The surface this binder covered on the target, a plant arsenate reductase, centred on a loop whose backbone offered hydrogen-bond donors. Charged side chains lay around the loop, and a greasier stretch near the target's N-terminus extended the site to one side. All structures and effects on binding described here were computed rather than measured, and they may be mistaken.

Target sequence: MYILPVKELVQLFRVSVERKRIGKMARSITYITGSQLLSLKPRPNLAIVDVRDDERSYDGHIAGSVHYASDTFYEKIPNLIQAVSRKDTLVFHCALSQVRGPKCARRLVDYLSKTKEDVGIKKIMVLERGFNGWEASGRPVCRCTEIPCKGDSA

Starting binder sequence: QRLSPEQRRILNAAVDEVIRQARIIFPGEEQRRLRRRYIRELRDIRAAGEIDGLESLATIAADLEAQV

In silico complex, binder last:
Amino acid sequence: MYILPVKELVQLFRVSVERKRIGKMARSITYITGSQLLSLKPRPNLAIVDVRDDERSYDGHIAGSVHYASDTFYEKIPNLIQAVSRKDTLVFHCALSQVRGPKCARRLVDYLSKTKEDVGIKKIMVLERGFNGWEASGRPVCRCTEIPCKGDSA
Amino acid sequence: QRLSPEQRRILNAAVDEVIRQARIIFPGEEQRRLRRRYIRELRDIRAAGEIDGLESLATIAADLEAQV
């Protein structure tokens, strides 16, 4: 079995993925940068949803984020909706935002498309590069154990 | 958006190579948490076996390449 170099493999699949991604994203999942999230965090109508599993307990977290681990995300969507009942914008992330973050965001979109209740959520976004990108860019990391996190380490 | 069996084998092999690179780039105990972040995401890509995972693999590989 010959293994292609990763860069060549990416090139071969990139065209196909971009075509499917355009069609798939017609339903309102937007990616944002850490800089954009930092500027949006002061807004009272935004919630950050951390879908990492055990990493939050030992890697820290983005201040003010709520934790809904990907392992049990689907079952806990009703709880999440109650917890963010006054929010119109949700930003999902996992460690690198490549699998768990986008997957959970899509599940919430699908769930809301089937519910008849108006829950007030207008935007569902994903933090590109996840917690890793946030930390690597020197942005602040909270290590509190409060539930919910209050957004500072007081 | 499932991959063919052959595409899946190619993806799995590519994921395994990027995992090997992550271990080389982050070899120390002090880097264990960072290394685990990459390996977890890469294992999730392999387990899903979806076309979206190919772009995700490219993104992770580029991020790792930037570490060198």

The binder had three helices. Helix 2 lay across the target's Cys94–Val99 loop and reached its Asp53, Asp59, Arg100 and Glu135. Helix 3 met the target's Gln98, Arg129 and Phe13, while helix 1 touched its Val6. Each design made one change to the parent, meaning the best binder up to that point.

A48D, in helix 2, was predicted to boost binding. The alanine had made no consistent contact with the target, whereas the aspartate formed a salt bridge with the target's Lys103. An acid placed within reach of that lysine probably added an attraction at little cost, and this design became the parent.

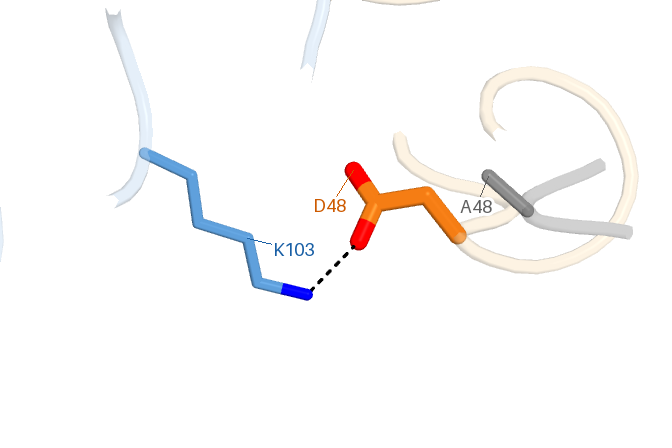
A48D beside the target's Lys103, with the old side chain in gray, the new one in orange and target residues in blue. The close-ups each come from a single predicted structure, whose polar contacts are dashed; the text goes by what most predictions agree on, which may be fewer bonds.

E41D was far inferior by the score. The parent's Glu41 had hydrogen-bonded to the backbone of the target's Leu96, Gln98 and Val99 and formed a salt bridge with Arg100. With aspartate, the binder could not be placed reliably at all. The charge was the same, so the likely problem was reach: one methylene shorter, the side chain could not seat its carboxylate in the loop.

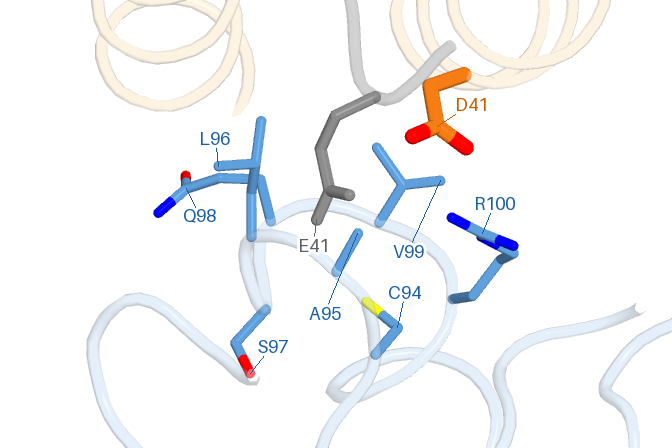
E41D at the target loop from Cys94 to Val99 and the adjoining Arg100.

R40F, next door in helix 2, was predicted to diminish binding severely. Arg40 had formed a salt bridge with the target's Asp53 and lain against Arg100, despite their like charges. The phenylalanine design had no trustworthy binding position, suggesting that an uncharged ring could not replace the pairing with Asp53.

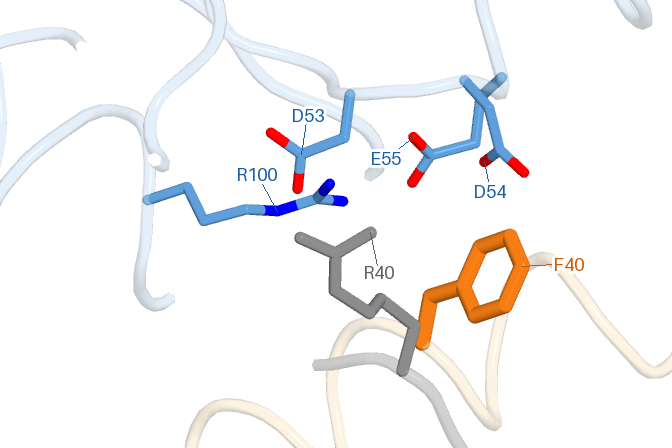
R40F among the target's Asp53, Asp54, Glu55 and Arg100.

Q67R, at the end of helix 3, was superior by the score and was carried forward with A48D. The glutamine had held no lasting contact, while the longer arginine donated a hydrogen bond to the target's Asn132. Elsewhere, the binder's Arg33 settled against the target's Tyr58, and its Ile60 came away from Leu96, so the gain could not be assigned to one interaction.

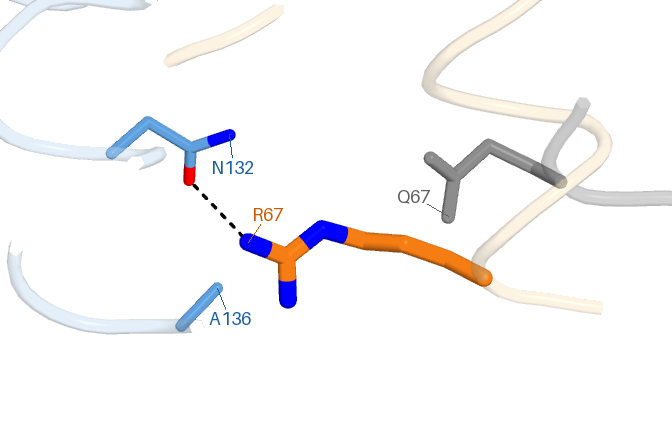
Q67R near the target's Asn132 and Ala136.

R67I left predicted binding essentially unchanged, and the parent kept its arginine. Isoleucine gave up the hydrogen bond to Asn132 and found no stable partner. Among other shifts, the binder's Arg33 paired with the target's Asp59 and its Ile60 returned to Leu96. Either these compensated or the hydrogen bond had been worth little.

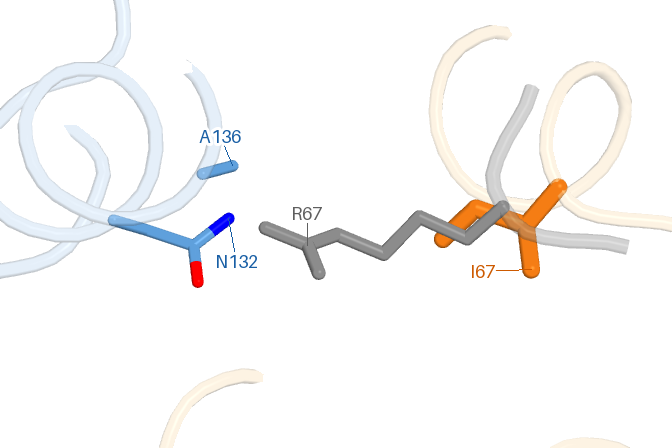
R67I alongside the target's Asn132 and Ala136.

D44E, in helix 2, was predicted to diminish binding sharply. Asp44 had rested on the target's Val99 and formed a salt bridge with Arg100. Glutamate still touched both but lost the bridge, and the binder's Glu41 lost its hydrogen bond to the Leu96 backbone. New contacts with the target's Leu96 side chain and Met1 did not make up for this. The extra methylene apparently misplaced the charge and disturbed the neighbouring acid.

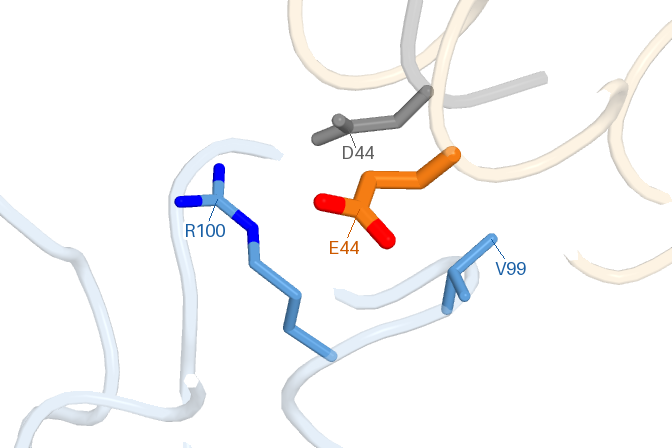
D44E against the target's Val99 and Arg100.

With E50S, in the loop between helices 2 and 3, the design was inferior by the score. Neither glutamate nor serine touched the target consistently, so the contacts did not explain the loss. Weaker long-range attraction to nearby basic residues was one possibility.

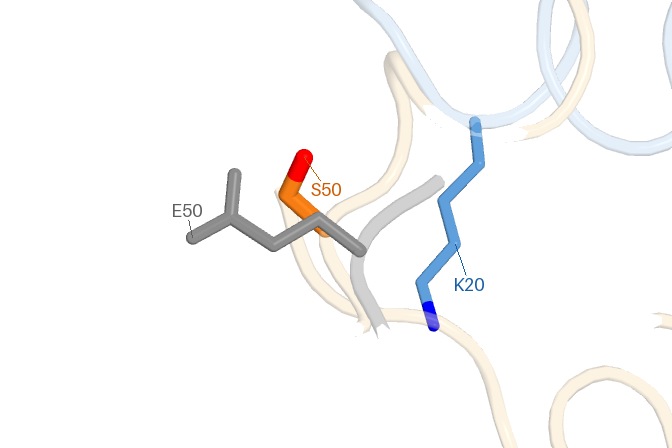
E50S in the vicinity of the target's Lys20.

T59Q, in helix 3, was predicted to diminish binding. Thr59 had packed against the target's Gln98. Glutamine kept that contact and added a hydrogen bond, and the binder's Ala14 reached the target's Phe13. Nothing in these contacts accounted for the decline, although a flexible polar side chain can pay more in lost freedom and hydration than a hydrogen bond returns.

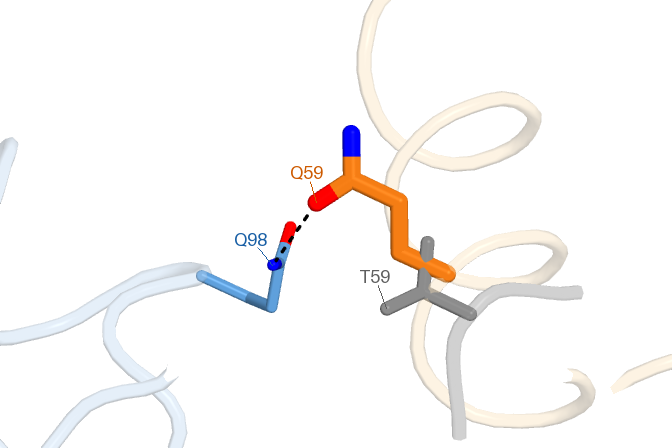
T59Q next to the target's Gln98.

The L34K design was much inferior by the score. Leu34, in helix 2, had only grazed the target's Asn132, and lysine made no persistent contact. The binder's Arg67 also ended up near the target's Arg129, a potentially repulsive arrangement. The loss seemed large for so slight a contact, and the leucine may have mattered more for the binder's own packing.

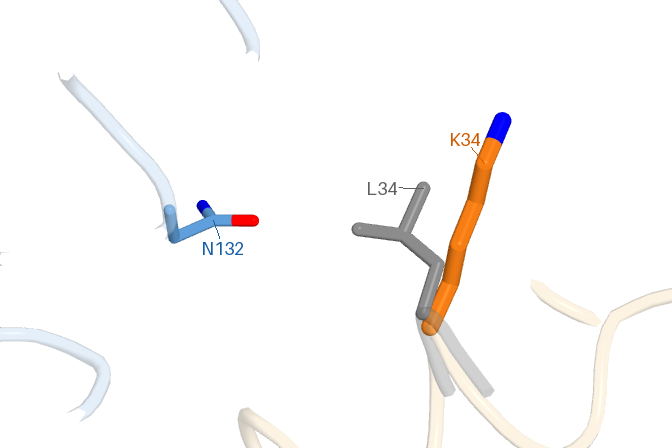
L34K close to the target's Asn132.

A58G, in helix 3, was predicted to diminish binding. The alanine had no regular partner in this parent, and glycine merely brushed the target's Val10 and Arg14. The binder's Ile60 regained Leu96, but its Arg37 stopped packing on Asn132. Glycine tends to loosen helices, which offered a plausible explanation.

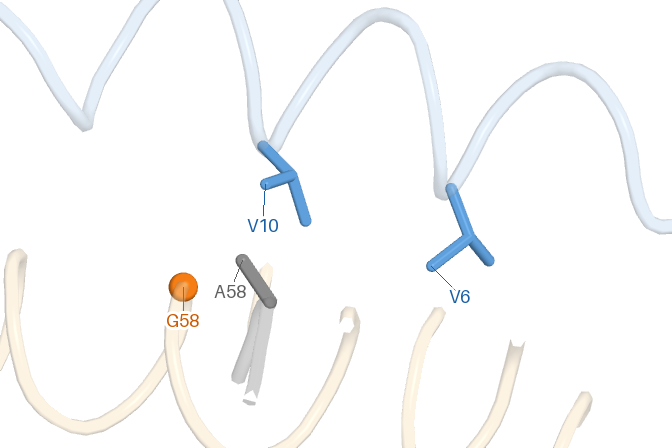
A58G facing the target's Val6 and Val10.

V18L, in helix 1, proved superior by the score. Val18 had touched the target's Val6 in the starting complex but no longer did so steadily in the parent. Leucine packed against Val6, its extra length presumably closing a small gap between nonpolar surfaces. It joined A48D and Q67R in the new parent.

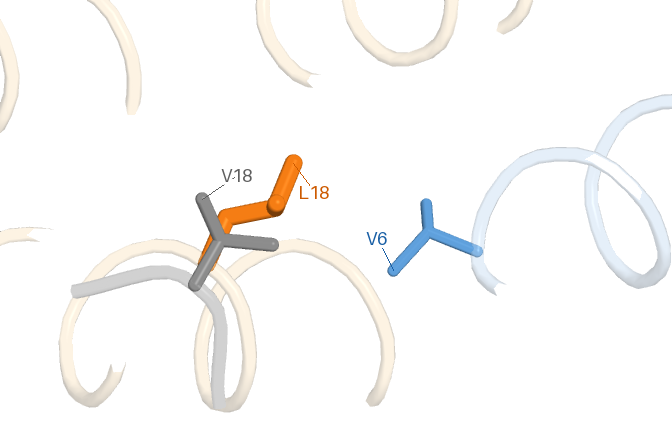
V18L opposite the target's Val6.

R37Y was predicted to diminish binding drastically. From helix 2, Arg37 had formed salt bridges with the target's Asp59 and Glu135, hydrogen-bonded to Asn132, and packed against Ala95, Leu96 and Phe131. The tyrosine design yielded no dependable complex. Arginine, with a hydrocarbon stem and a charged tip, seemed to suit this partly greasy, partly acidic pocket in a way that a neutral ring could not.

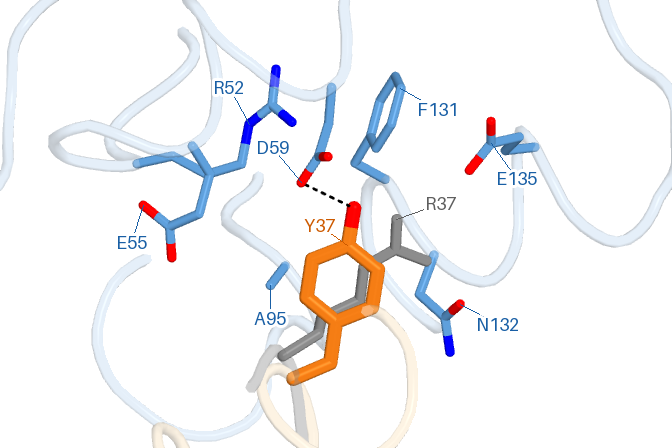
R37Y surrounded by target residues including Asp59, Ala95, Phe131, Asn132 and Glu135.

By the score, R40M was greatly inferior to the parent. Methionine retained neither the arginine's salt bridge to the target's Asp53 nor its contact with Arg100. The binder's Arg37 and Tyr38 also lost some packing around the target's Leu96 and Asn132. Since a flexible chain and an aromatic ring had both fared badly here, the charged tip of arginine looked like the missing ingredient.

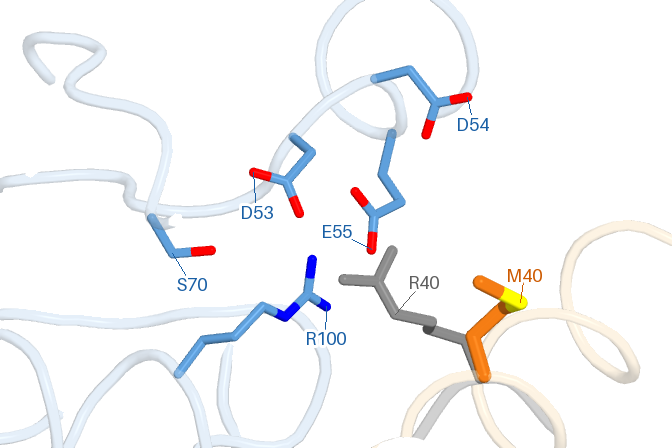
R40M near the target's Asp53, Asp54, Glu55, Ser70 and Arg100.

I45T, in helix 2, was predicted to diminish binding by a wide margin. Ile45 had packed on the target's Val99, which the smaller, polar threonine scarcely reached. The binder's Tyr38 lost its packing on Asn132 and its Glu55 lost a salt bridge to Arg14, despite gains for helix 1 and Arg33. Removing nonpolar bulk beside Val99 may have unsettled the wider interface.

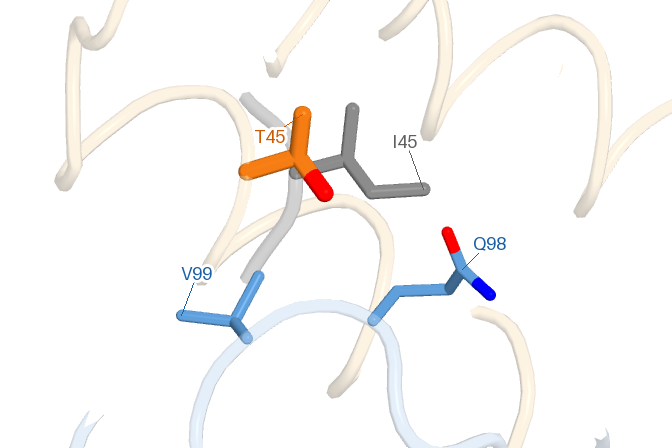
I45T beside the target's Gln98 and Val99.

E55P came out far inferior by the score. Glu55, in helix 3, had paired with the target's Arg14, whereas proline touched Val15 instead. The binder's Arg37, Tyr38 and Asp48 all lost packing as well. Proline removed the charge and could also have distorted the helix, and this design did not separate the two effects.

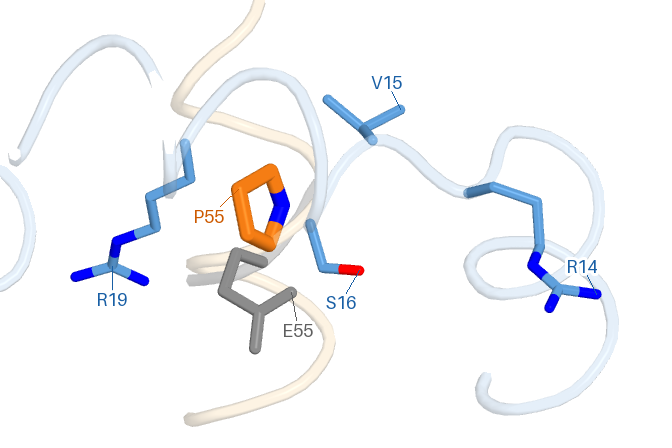
E55P along the target's Arg14, Val15, Ser16 and Arg19.

E65H, late in helix 3, made no appreciable difference to predicted binding and was not adopted. The glutamate's salt bridge with the target's Lys7 gave way to a faint contact with Ile3, while the binder's Arg33 gained a bridge to Asp59. The Lys7 pairing appeared dispensable, or at least easy to offset.

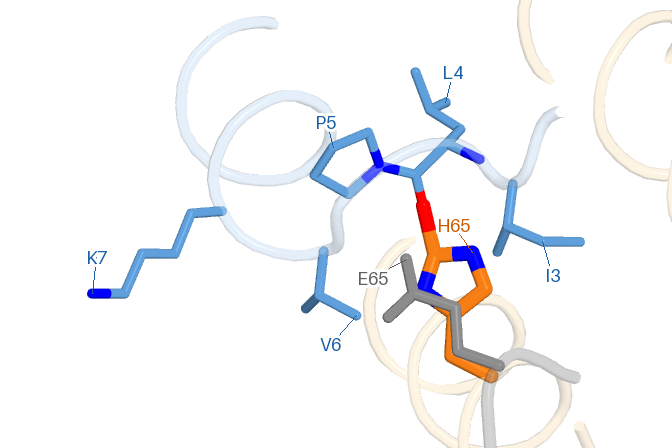
E65H by the target's N-terminal stretch from Ile3 to Lys7.

I10V, in helix 1, was about level with the parent by the score, so isoleucine stayed. Ile10 had leaned on the target's Phe13, and valine leaned on Leu9 instead. One nonpolar contact evidently served about as well as the other.

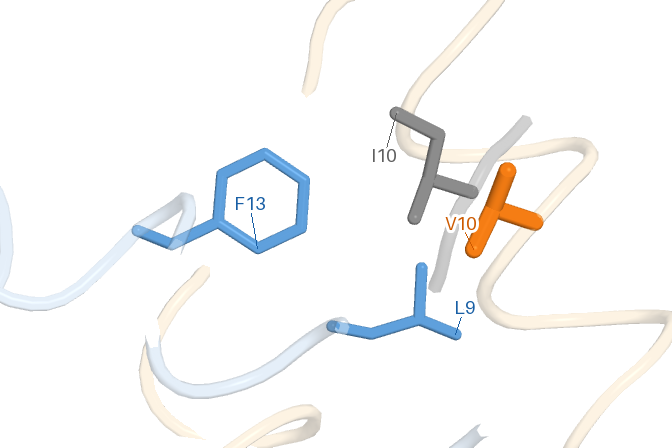
I10V near the target's Leu9 and Phe13.

R37F was predicted to diminish binding profoundly. As with tyrosine, no credible complex emerged. Phenylalanine offered a nonpolar surface for the target's Leu96 and Phe131, but it could not replace the arginine's salt bridges to Asp59 and Glu135 or its hydrogen bond to Asn132. Both results suggested that this pocket needed the charge, the slimmer shape, or both.

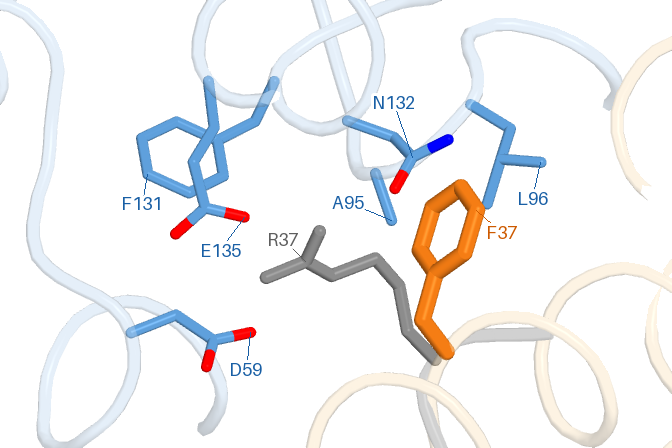
R37F laid onto the earlier design's pose, amid the target's Asp59, Ala95, Leu96, Phe131, Asn132 and Glu135.

The best design overall was V18L/A48D/Q67R. It was far superior to the starting binder by the score, and its interface was predicted with confidence.

Final binder sequence: QRLSPEQRRILNAAVDELIRQARIIFPGEEQRRLRRRYIRELRDIRADGEIDGLESLATIAADLEARV

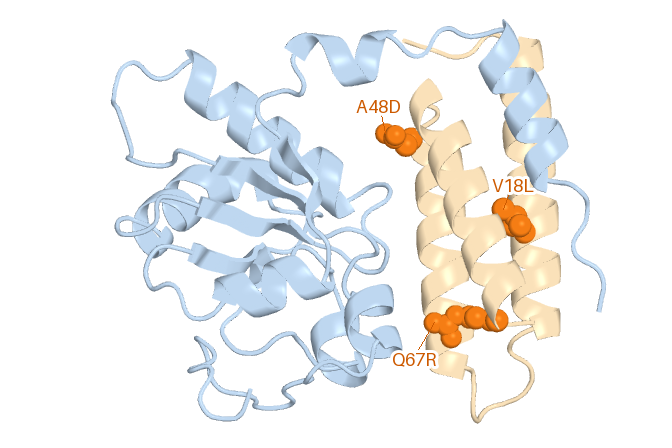
The whole final complex, with the target in pale blue, the binder in pale orange and the side chains changed by V18L/A48D/Q67R as orange spheres.

Taken together, the predictions favored a binder whose helix 2 matched the central loop and its surroundings in both charge and length. They preferred arginine at binder position 37, between the target's Asp59 and Glu135, and at position 40, opposite Asp53. They called for glutamate at 41 to reach the loop backbone, and the shorter aspartate at 44 to pair with Arg100. Nonpolar bulk at 45 suited the target's Val99, and aspartate at 48 added a partner for Lys103.

Farther out, the predictions favored leucine at binder position 18 against the target's Val6, glutamate at 55 opposite Arg14, and threonine over glutamine at 59. Leu34, Glu50 and Ala58 were worth keeping although their direct contacts explained little. Positions 10 and 65 each tolerated the alternative tried, and 67 did about as well with isoleucine as with arginine. The changes to avoid, on these predictions, were neutral replacements for the central arginines, swaps between aspartate and glutamate at 41 and 44, polar residues in place of Leu34 or Ile45, and glycine or proline in the part of helix 3 facing the target.